# Reviewing a minibinder against a bacterial DUF1697 protein

The binder covers a mixed surface on a bacterial DUF1697 domain-containing protein: a glycine-rich loop with exposed backbone, strands bearing basic and polar side chains, and a hydrophobic patch in and around a helix. The binder itself has 63 residues and four helices.

Target sequence: MVYVALLRGINVGGNSKVEMSRLKTMFETLGCAQVLTYINSGNVIFSDPRPASKLVPLIEAEIEKEFSLPVRVVLRDFANISLLNKEIPADWVNDTTQKTDVMFLWEELDNEDVMQKLQIKPDLDRVRYLPGAVVWNVDRDKVTRSGMLRLVGTPVYKLMTIRNVNTLRKLFALMSNIKEA

Starting binder: MEEEKKELIIEYFKNEFLDEDEDAQEEYSEIDDDDDKIEFFKKVAEKEGYEELFEKLFELLNQ

Predicted starting complex, target first:
């Protein structure tokens, strides 16, 4: 199965440094195949026959061993990333006019009821729940009034790992190539 | 400013202002000090014409 591991909170402050080359080697040592890292937010694409329920604890334990950091990991398969890529509106972009984030959810938030825990401003924020994620879109000139700022630092926010939609689309493209020789 | 709040601000600004291209990623990765990371994002915002946006976001997040 082709996966992407999404690490939360690495390479933010000076005490959370994780080098992508070491991270790649760590996954290879765990027996993951075709390991590819993408940007310093910690996106690790790989192929492995083990189910996510076995992989997540192994990855988290090895990160703590290697880097001395208690990093949590969201693991998504290619089917889920493909669904997100398909269902996110194509005109929801991340550029100078719009901010679009994909908020990957841990299991306790991953259902439609997550929408009730968000501070959505209906006249500003465009928000969708999809399996595994909340997708949040707002015009750039409205970001200071967005409900997203009110989530920063809350318990709900800590149960998310966030990537912008450009990262999602790039991960989809990279993962597509792993299935082909 | 509390260390935890500073890290939340840096996390938000990283998402907001850090380009995904290899040069931007490498430049950011070489900064170790958290105050220097915030200054880096301020300079990026100034270059892109977002100085006012940066200042407002910093104020709101620092509350």
């Amino acid at each position: 199965m082709v996966y992407v591991a999404l690490l939360r909170g690495i390479n933010v402050g000076g005490n959370s440094k994780v080098e992508m080359s070491r991270l790649k080697t760590m996954f290879e040592t765990l027996g993951c195949a075709q390991v590819l890292t993408y940007i310093n937010s910690g996106n690790v694409i790989f192929s492995d026959p083990r189910p996510a329920s076995k992989l997540v604890p192994l990855i988290e334990a090895e990160i703590e061993k290697e880097f001395s950091l208690p990093v949590r990991v969201v693991l998504r398969d290619f089917a889920n990333i493909s669904l997100l890529n398909k269902e996110i509106p194509a005109d929801w972009v991340n550029d100078t006019t719009q901010k679009t984030d994909v908020m990957f959810l841990w299991e306790e938030l991953d259902n439609e009821d997550v929408m009730q825990k968000l501070q959505i401003k209906p006249d500003l924020d465009r928000v969708r729940y999809l399996p595994g994620a909340v997708v949040w879109n707002v015009d750039r000139d409205k970001v200071t009034r967005s409900g997203m700022l009110r989530l920063v630092g809350t318990p709900v926010y800590k149960l998310m790992t966030i990537r912008n939609v450009n990262t999602l689309r790039k991960l989809f493209a990279l993962m597509s190539n792993i299935k082909e020789a | 400013m509390e260390e935890e709040k500073k890290e939340l601000i840096i996390e938000y600004f990283k998402n907001e202002f850090l380009d995904e291209d290899e040069d931007a990623q490498e430049e950011y990765s070489e900064i170790d000090d958290d105050d220097d990371k915030i200054e880096f994002f301020k300079k990026v915002a100034e270059k892109e014409g977002y100085e006012e946006l940066f200042e407002k976001l910093f104020e709101l997040l620092n509350q």

All structures and binding outcomes here are computed predictions, and none has been measured. Each round makes substitutions in the reference, the best binder so far, and they carry forward only when the variant becomes the new reference.

## Round 1: E20D

Binder E20, in the loop after helix 1, hydrogen-bonds to target N164. With E20D, the predicted hold on the target is essentially unchanged. The shorter acid rests against target N166 instead, apparently an even trade.

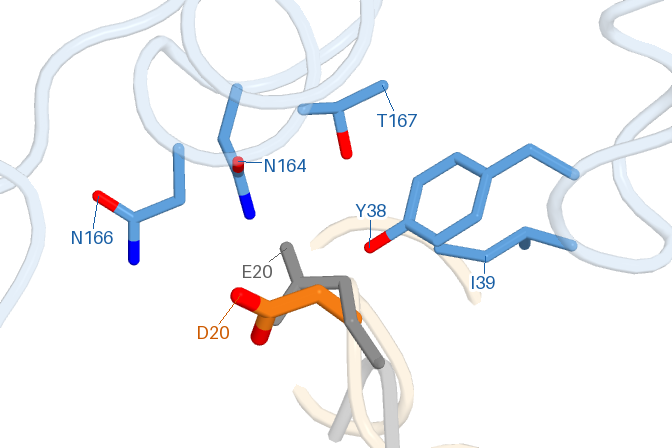
E20D near target N164, N166 and T167, with the old side chain gray, the new one orange and target residues blue. Here and below, any dashes link polar atoms that lie close in one sampled model; the text goes by what most predictions agree on, which may be fewer bonds.

## Round 2: E11K

Binder E11, in helix 1, forms a salt bridge with target R8 and lies against target V12. With E11K, the binder is expected to bind far less tightly. No reliable binding position emerges, plausibly because lysine brings a positive charge up to that arginine.

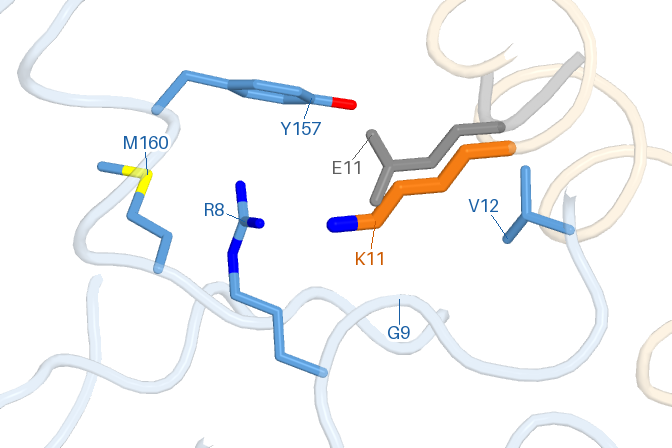
E11K beside target R8, V12 and Y157.

## Round 3: N15M

Binder N15, in helix 1, hydrogen-bonds to target K99. With N15M, the variant is predicted to roughly match the reference. Methionine reaches target M148 and I162 while its backbone bonds to K99. The binder also shifts and loses its salt bridge to target R8, which may cancel the hydrophobic gain.

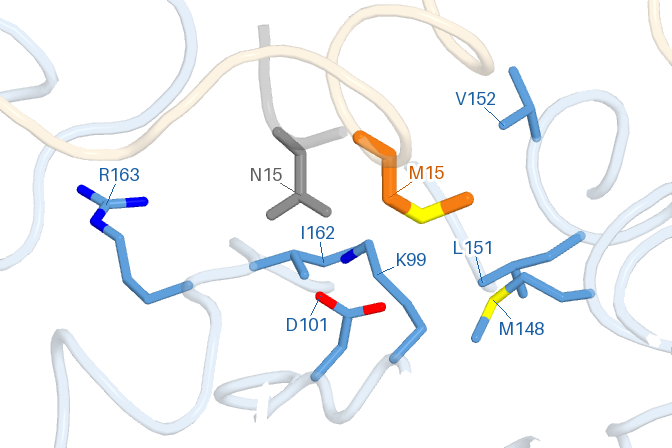
N15M among target K99, M148 and I162.

## Round 4: K37P

Binder K37, in helix 3, bonds to the backbone of target V12 and touches G13. K37P appears to impair binding in the model. Proline only grazes those residues, and binder Y28 and D34 also lose bonds to this glycine-rich loop. Proline cannot donate a hydrogen bond and may distort the helix.

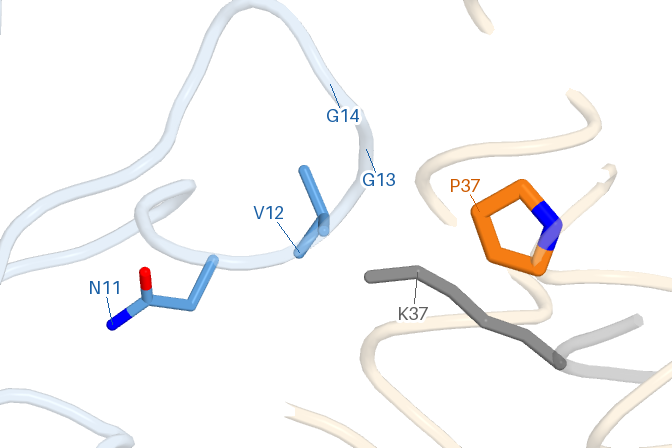
K37P facing target N11 through G14.

## Round 5: I10E, Y12F, N15L and K56L

In binder helix 1, I10 touches target V12, Y12 touches target L149, and N15 bonds to target K99. In helix 4, K56 meets target T144. Predicted binding with these four substitutions worsens sharply. The complex is too uncertain to read contacts from, and no single substitution can be blamed.

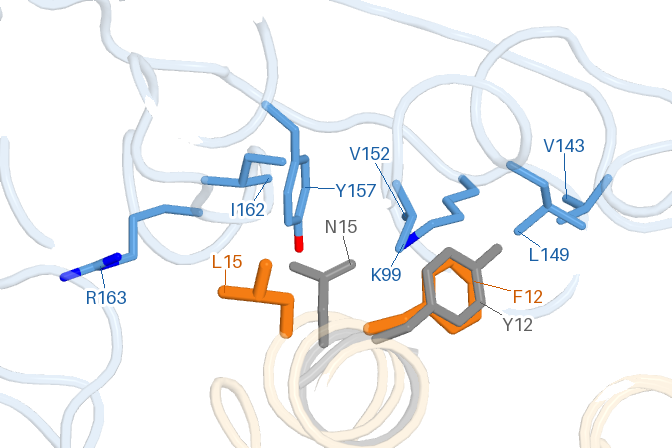
Y12F and N15L near target K99, L149, V152 and I162.

## Round 6: Y50K

Binder Y50, in helix 4, only brushes target T96. Upon Y50K, the complex is predicted to form more readily, and the variant becomes the reference. Lysine finds no stable partner on the target, so the contacts do not explain the gain.

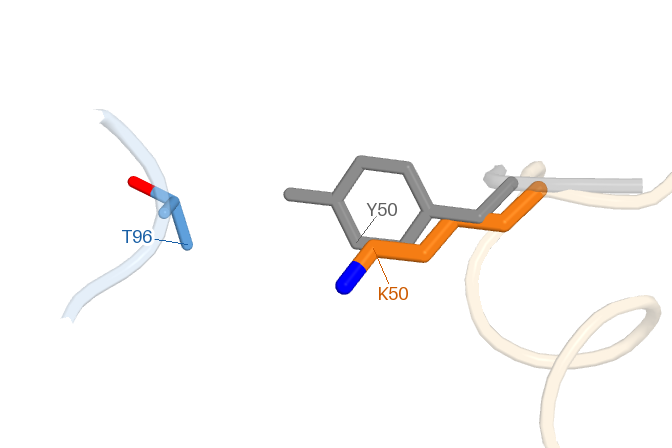
Y50K near target T96.

## Round 7: K14M

Binder K14, in helix 1, bonds to the backbone of target I10 and N11. With K14M, the modelled hold tightens, and the substitution is kept. Methionine lies against target N11 and V12, while binder E7, L8 and E20 gain contacts. A flexible nonpolar chain may cover the loop without the cost of burying a charge.

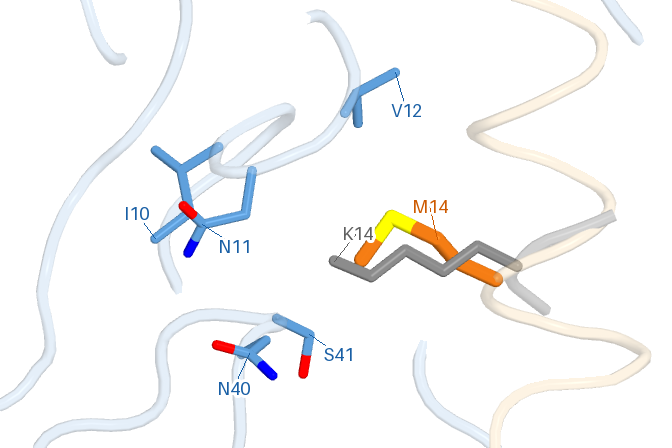
K14M beside target I10, N11, V12 and N40.

## Round 8: E55D

Binder E55, in helix 4, has no lasting contact with the target. With E55D, the binder is expected to bind about as tightly. Aspartate makes no lasting contact either and keeps the charge, which probably explains the indifference.

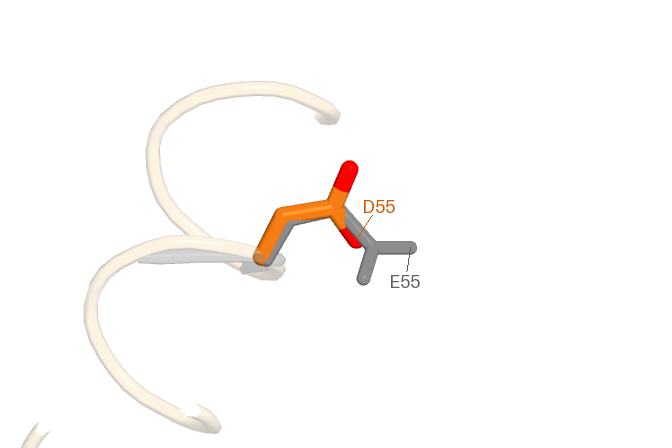
E55D, with no target residue close enough to draw.

## Round 9: D19E

Binder D19, at the end of helix 1, has no stable target partner. If D19E is made, the reference remains the better predicted binder. Glutamate reaches target R163 and bonds to T167 and the N164 backbone. However, binder E20 loses its own bond to T167, and binder L8 trades target V152 and G153 for Y157. These rearrangements may outweigh the new bonds.

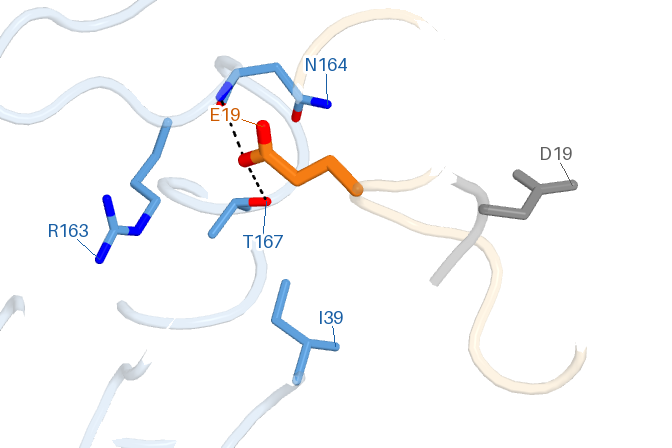
D19E near target R163, N164 and T167, with the old binder laid onto the new pose.

## Round 10: L60I

Binder L60, in helix 4, rests on target T144. L60I appears to have little effect on computed binding. Isoleucine keeps that contact and adds target L149, suggesting that either aliphatic shape serves here.

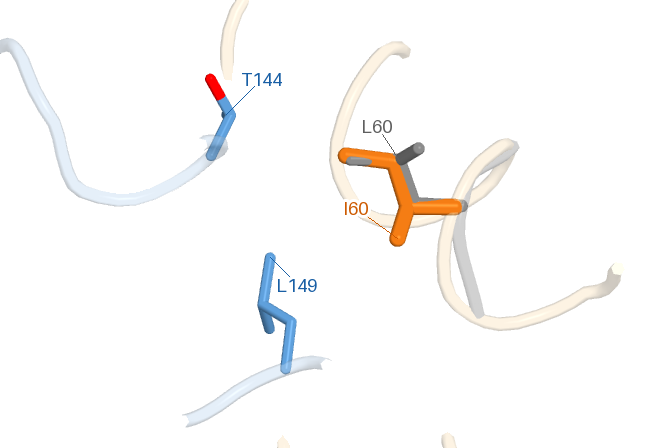
L60I against target T144 and L149.

## Round 11: E11L, Q25W, S29N and L61M

Binder E11 pairs with target R8, and binder L61 in helix 4 touches target V152. In helix 2, Q25 touches target I39 and bonds to N40, while S29 skims target K17 and N40. Predicted binding with this set worsens greatly. Leucine meets target V12 and Y157, tryptophan meets N11 and N40, and methionine meets V152 and G153; asparagine hardly engages. Losing the salt bridge and the N40 bonds together is a plausible cause, though the effects cannot be separated.

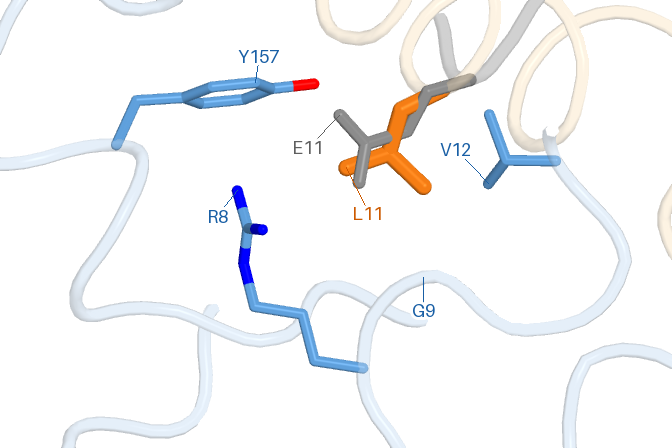
E11L beside target R8, V12 and Y157.

## Round 12: D19E, E20D, S29D and L61V

Binder D19 has no stable partner, and E20 bonds to target N164 and T167. Binder S29 skims target K17 and N40, and L61 touches target V152. Upon these substitutions, the complex is predicted to form more readily, and all four enter the reference.

Binder E19 now bonds to target T167 and the N164 backbone, while D20 bonds to target N94, N164 and N166. Binder D29 bonds to target N40, and V61 scarcely reaches target V152. D19E alone is unfavorable and E20D alone is neutral in earlier references, so the shorter acid at 20 may make room for the longer one at 19. The other two substitutions could equally contribute.

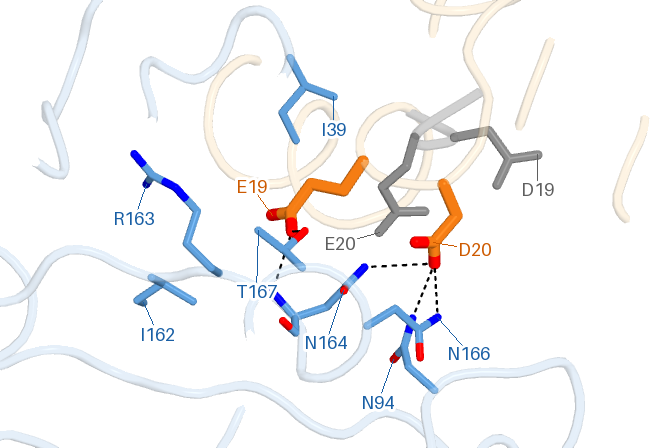
D19E and E20D among target N94, N164, N166 and T167.

## Round 13: Q25V, D34F, L57V and L60V

Binder Q25 contacts target I39 and N40, and D34 in helix 3 engages target G13 and the G14 backbone. In helix 4, L57 and L60 touch target V152 and L149, respectively. With these substitutions, the predicted hold is about the same. V25 and V60 still touch target N40 and L149, but F34 disengages and V57 only grazes L149. New packing on target N40 by binder M14 and D29 may compensate.

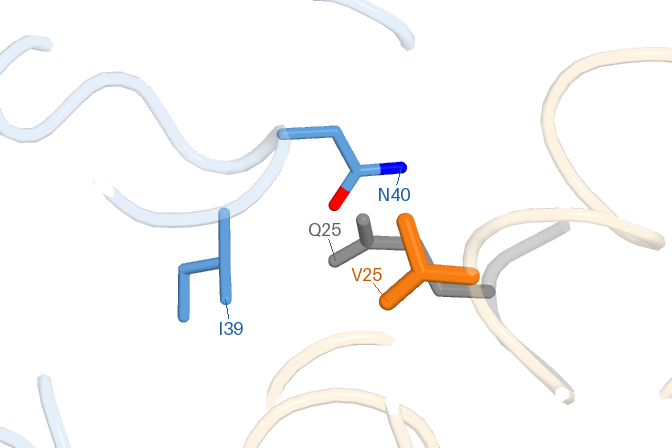
Q25V beside target I39 and N40.

## Round 14: E11Q

Binder E11 still pairs with target R8 and touches V12. With E11Q, the binder is expected to bind about as tightly. Glutamine keeps the V12 contact without the salt bridge. This suggests that the E11K penalty owes more to the added positive charge than to the lost ion pair.

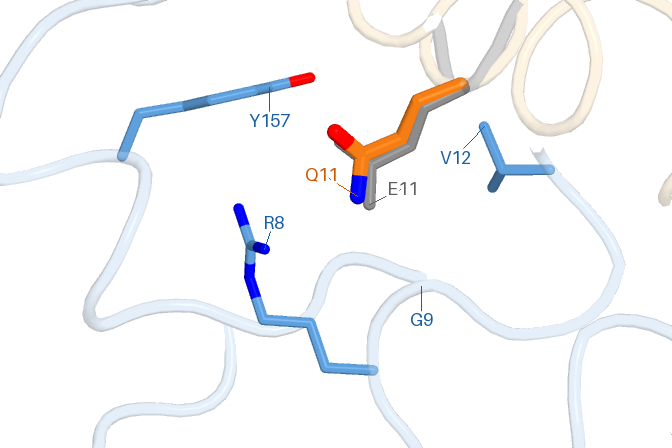
E11Q beside target R8, V12 and Y157.

## Round 15: Y12T, Q25N, K37R and L57F

Binder Y12 lies against target K99, L149 and V152. Binder Q25 and K37 bond to the backbone of target N40 and V12, respectively, and L57 touches target V152. If these substitutions go ahead, the reference stays the better predicted binder. The smaller T12 and N25 nearly lose touch with the target, whereas R37 adds a backbone bond to target G13 and F57 retains V152. Lost aromatic packing at 12 may matter, but it is not tested alone.

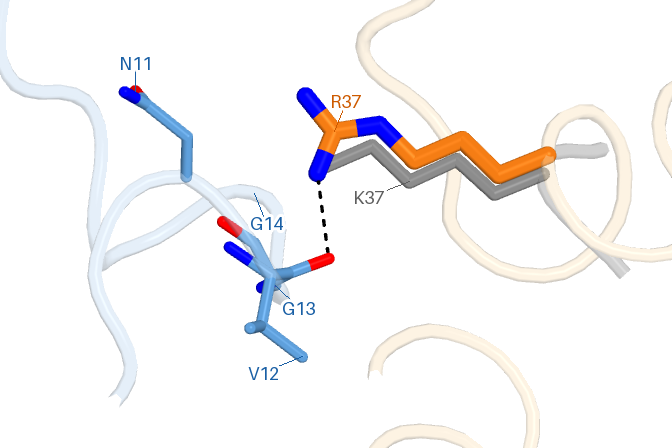
K37R facing target N11 through G14.

## Round 16: K50Y

Binder K50 now sits near the like charge of target R140. K50Y appears to leave computed binding about the same, so lysine stays. Tyrosine only brushes target T96 and R140. The earlier advantage of lysine may depend on the surrounding design.

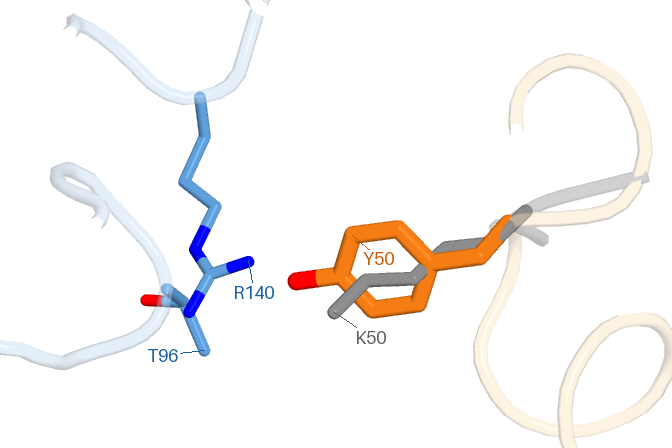
K50Y near target T96 and R140.

## Round 17: L8E, M14K, N15H and D29S

Binder L8, in helix 1, touches target G153 and Y157, and M14 covers target N11 and V12. Binder N15 bonds to target K99 and D101, and D29 to target N40. Predicted binding with this set worsens. E8 takes over the salt bridge to target R8 from binder E11, and K14 bonds to the target I10 backbone. H15 keeps both hydrogen-bond partners and adds packing, while S29 loses N40. Undoing K14M is a likely contributor given round 7, though nothing here isolates it.

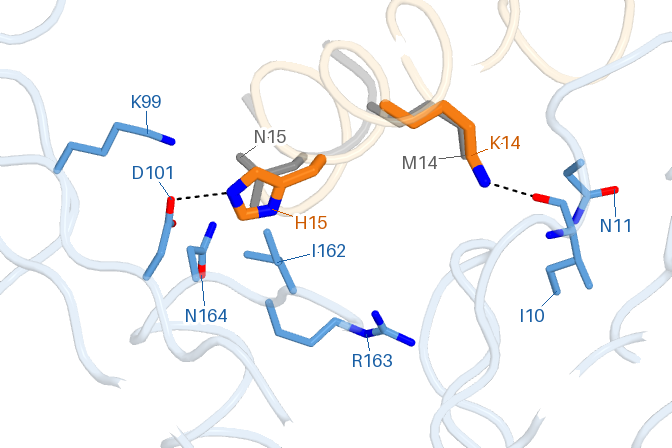
M14K and N15H among target I10, N11, K99 and D101.

## The best design

The round 12 variant is best overall, carrying K14M, D19E, E20D, S29D, Y50K and L61V. It is predicted to bind far better than the starting binder, with a confidently modelled interface.

Final binder: MEEEKKELIIEYFMNEFLEDDEDAQEEYDEIDDDDDKIEFFKKVAEKEGKEELFEKLFELVNQ

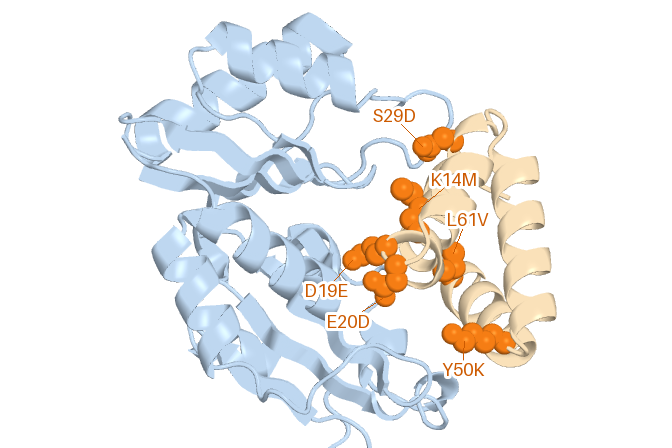
The final complex, with the target pale blue, the binder pale orange and side chains that differ from the start as orange spheres.

## What this target wants

The predictions favor an interface built around binder helix 1. Position 14 does better with methionine than lysine against target N11 and V12. Position 11 accepts glutamate or glutamine near target R8. Binder L8 and Y12 supply bulky side chains to the patch from target L149 to Y157, helped by helix 4, where position 60 tolerates different aliphatic residues.

On the polar side, the predictions favor binder E19 and D20 around target N164, N166 and T167, with D29 at target N40. The evidence supports these as a set that also includes V61. Binder position 37 appears to need a hydrogen-bond donor for the backbone of the target's glycine-rich loop.

The predictions argue against lysine at binder position 11, proline at 37, and glutamate at 19 while 20 is still glutamate. Less certainly, since the evidence comes from combined substitutions, they also discourage shrinking Y12 or making positions 11 and 25 hydrophobic together.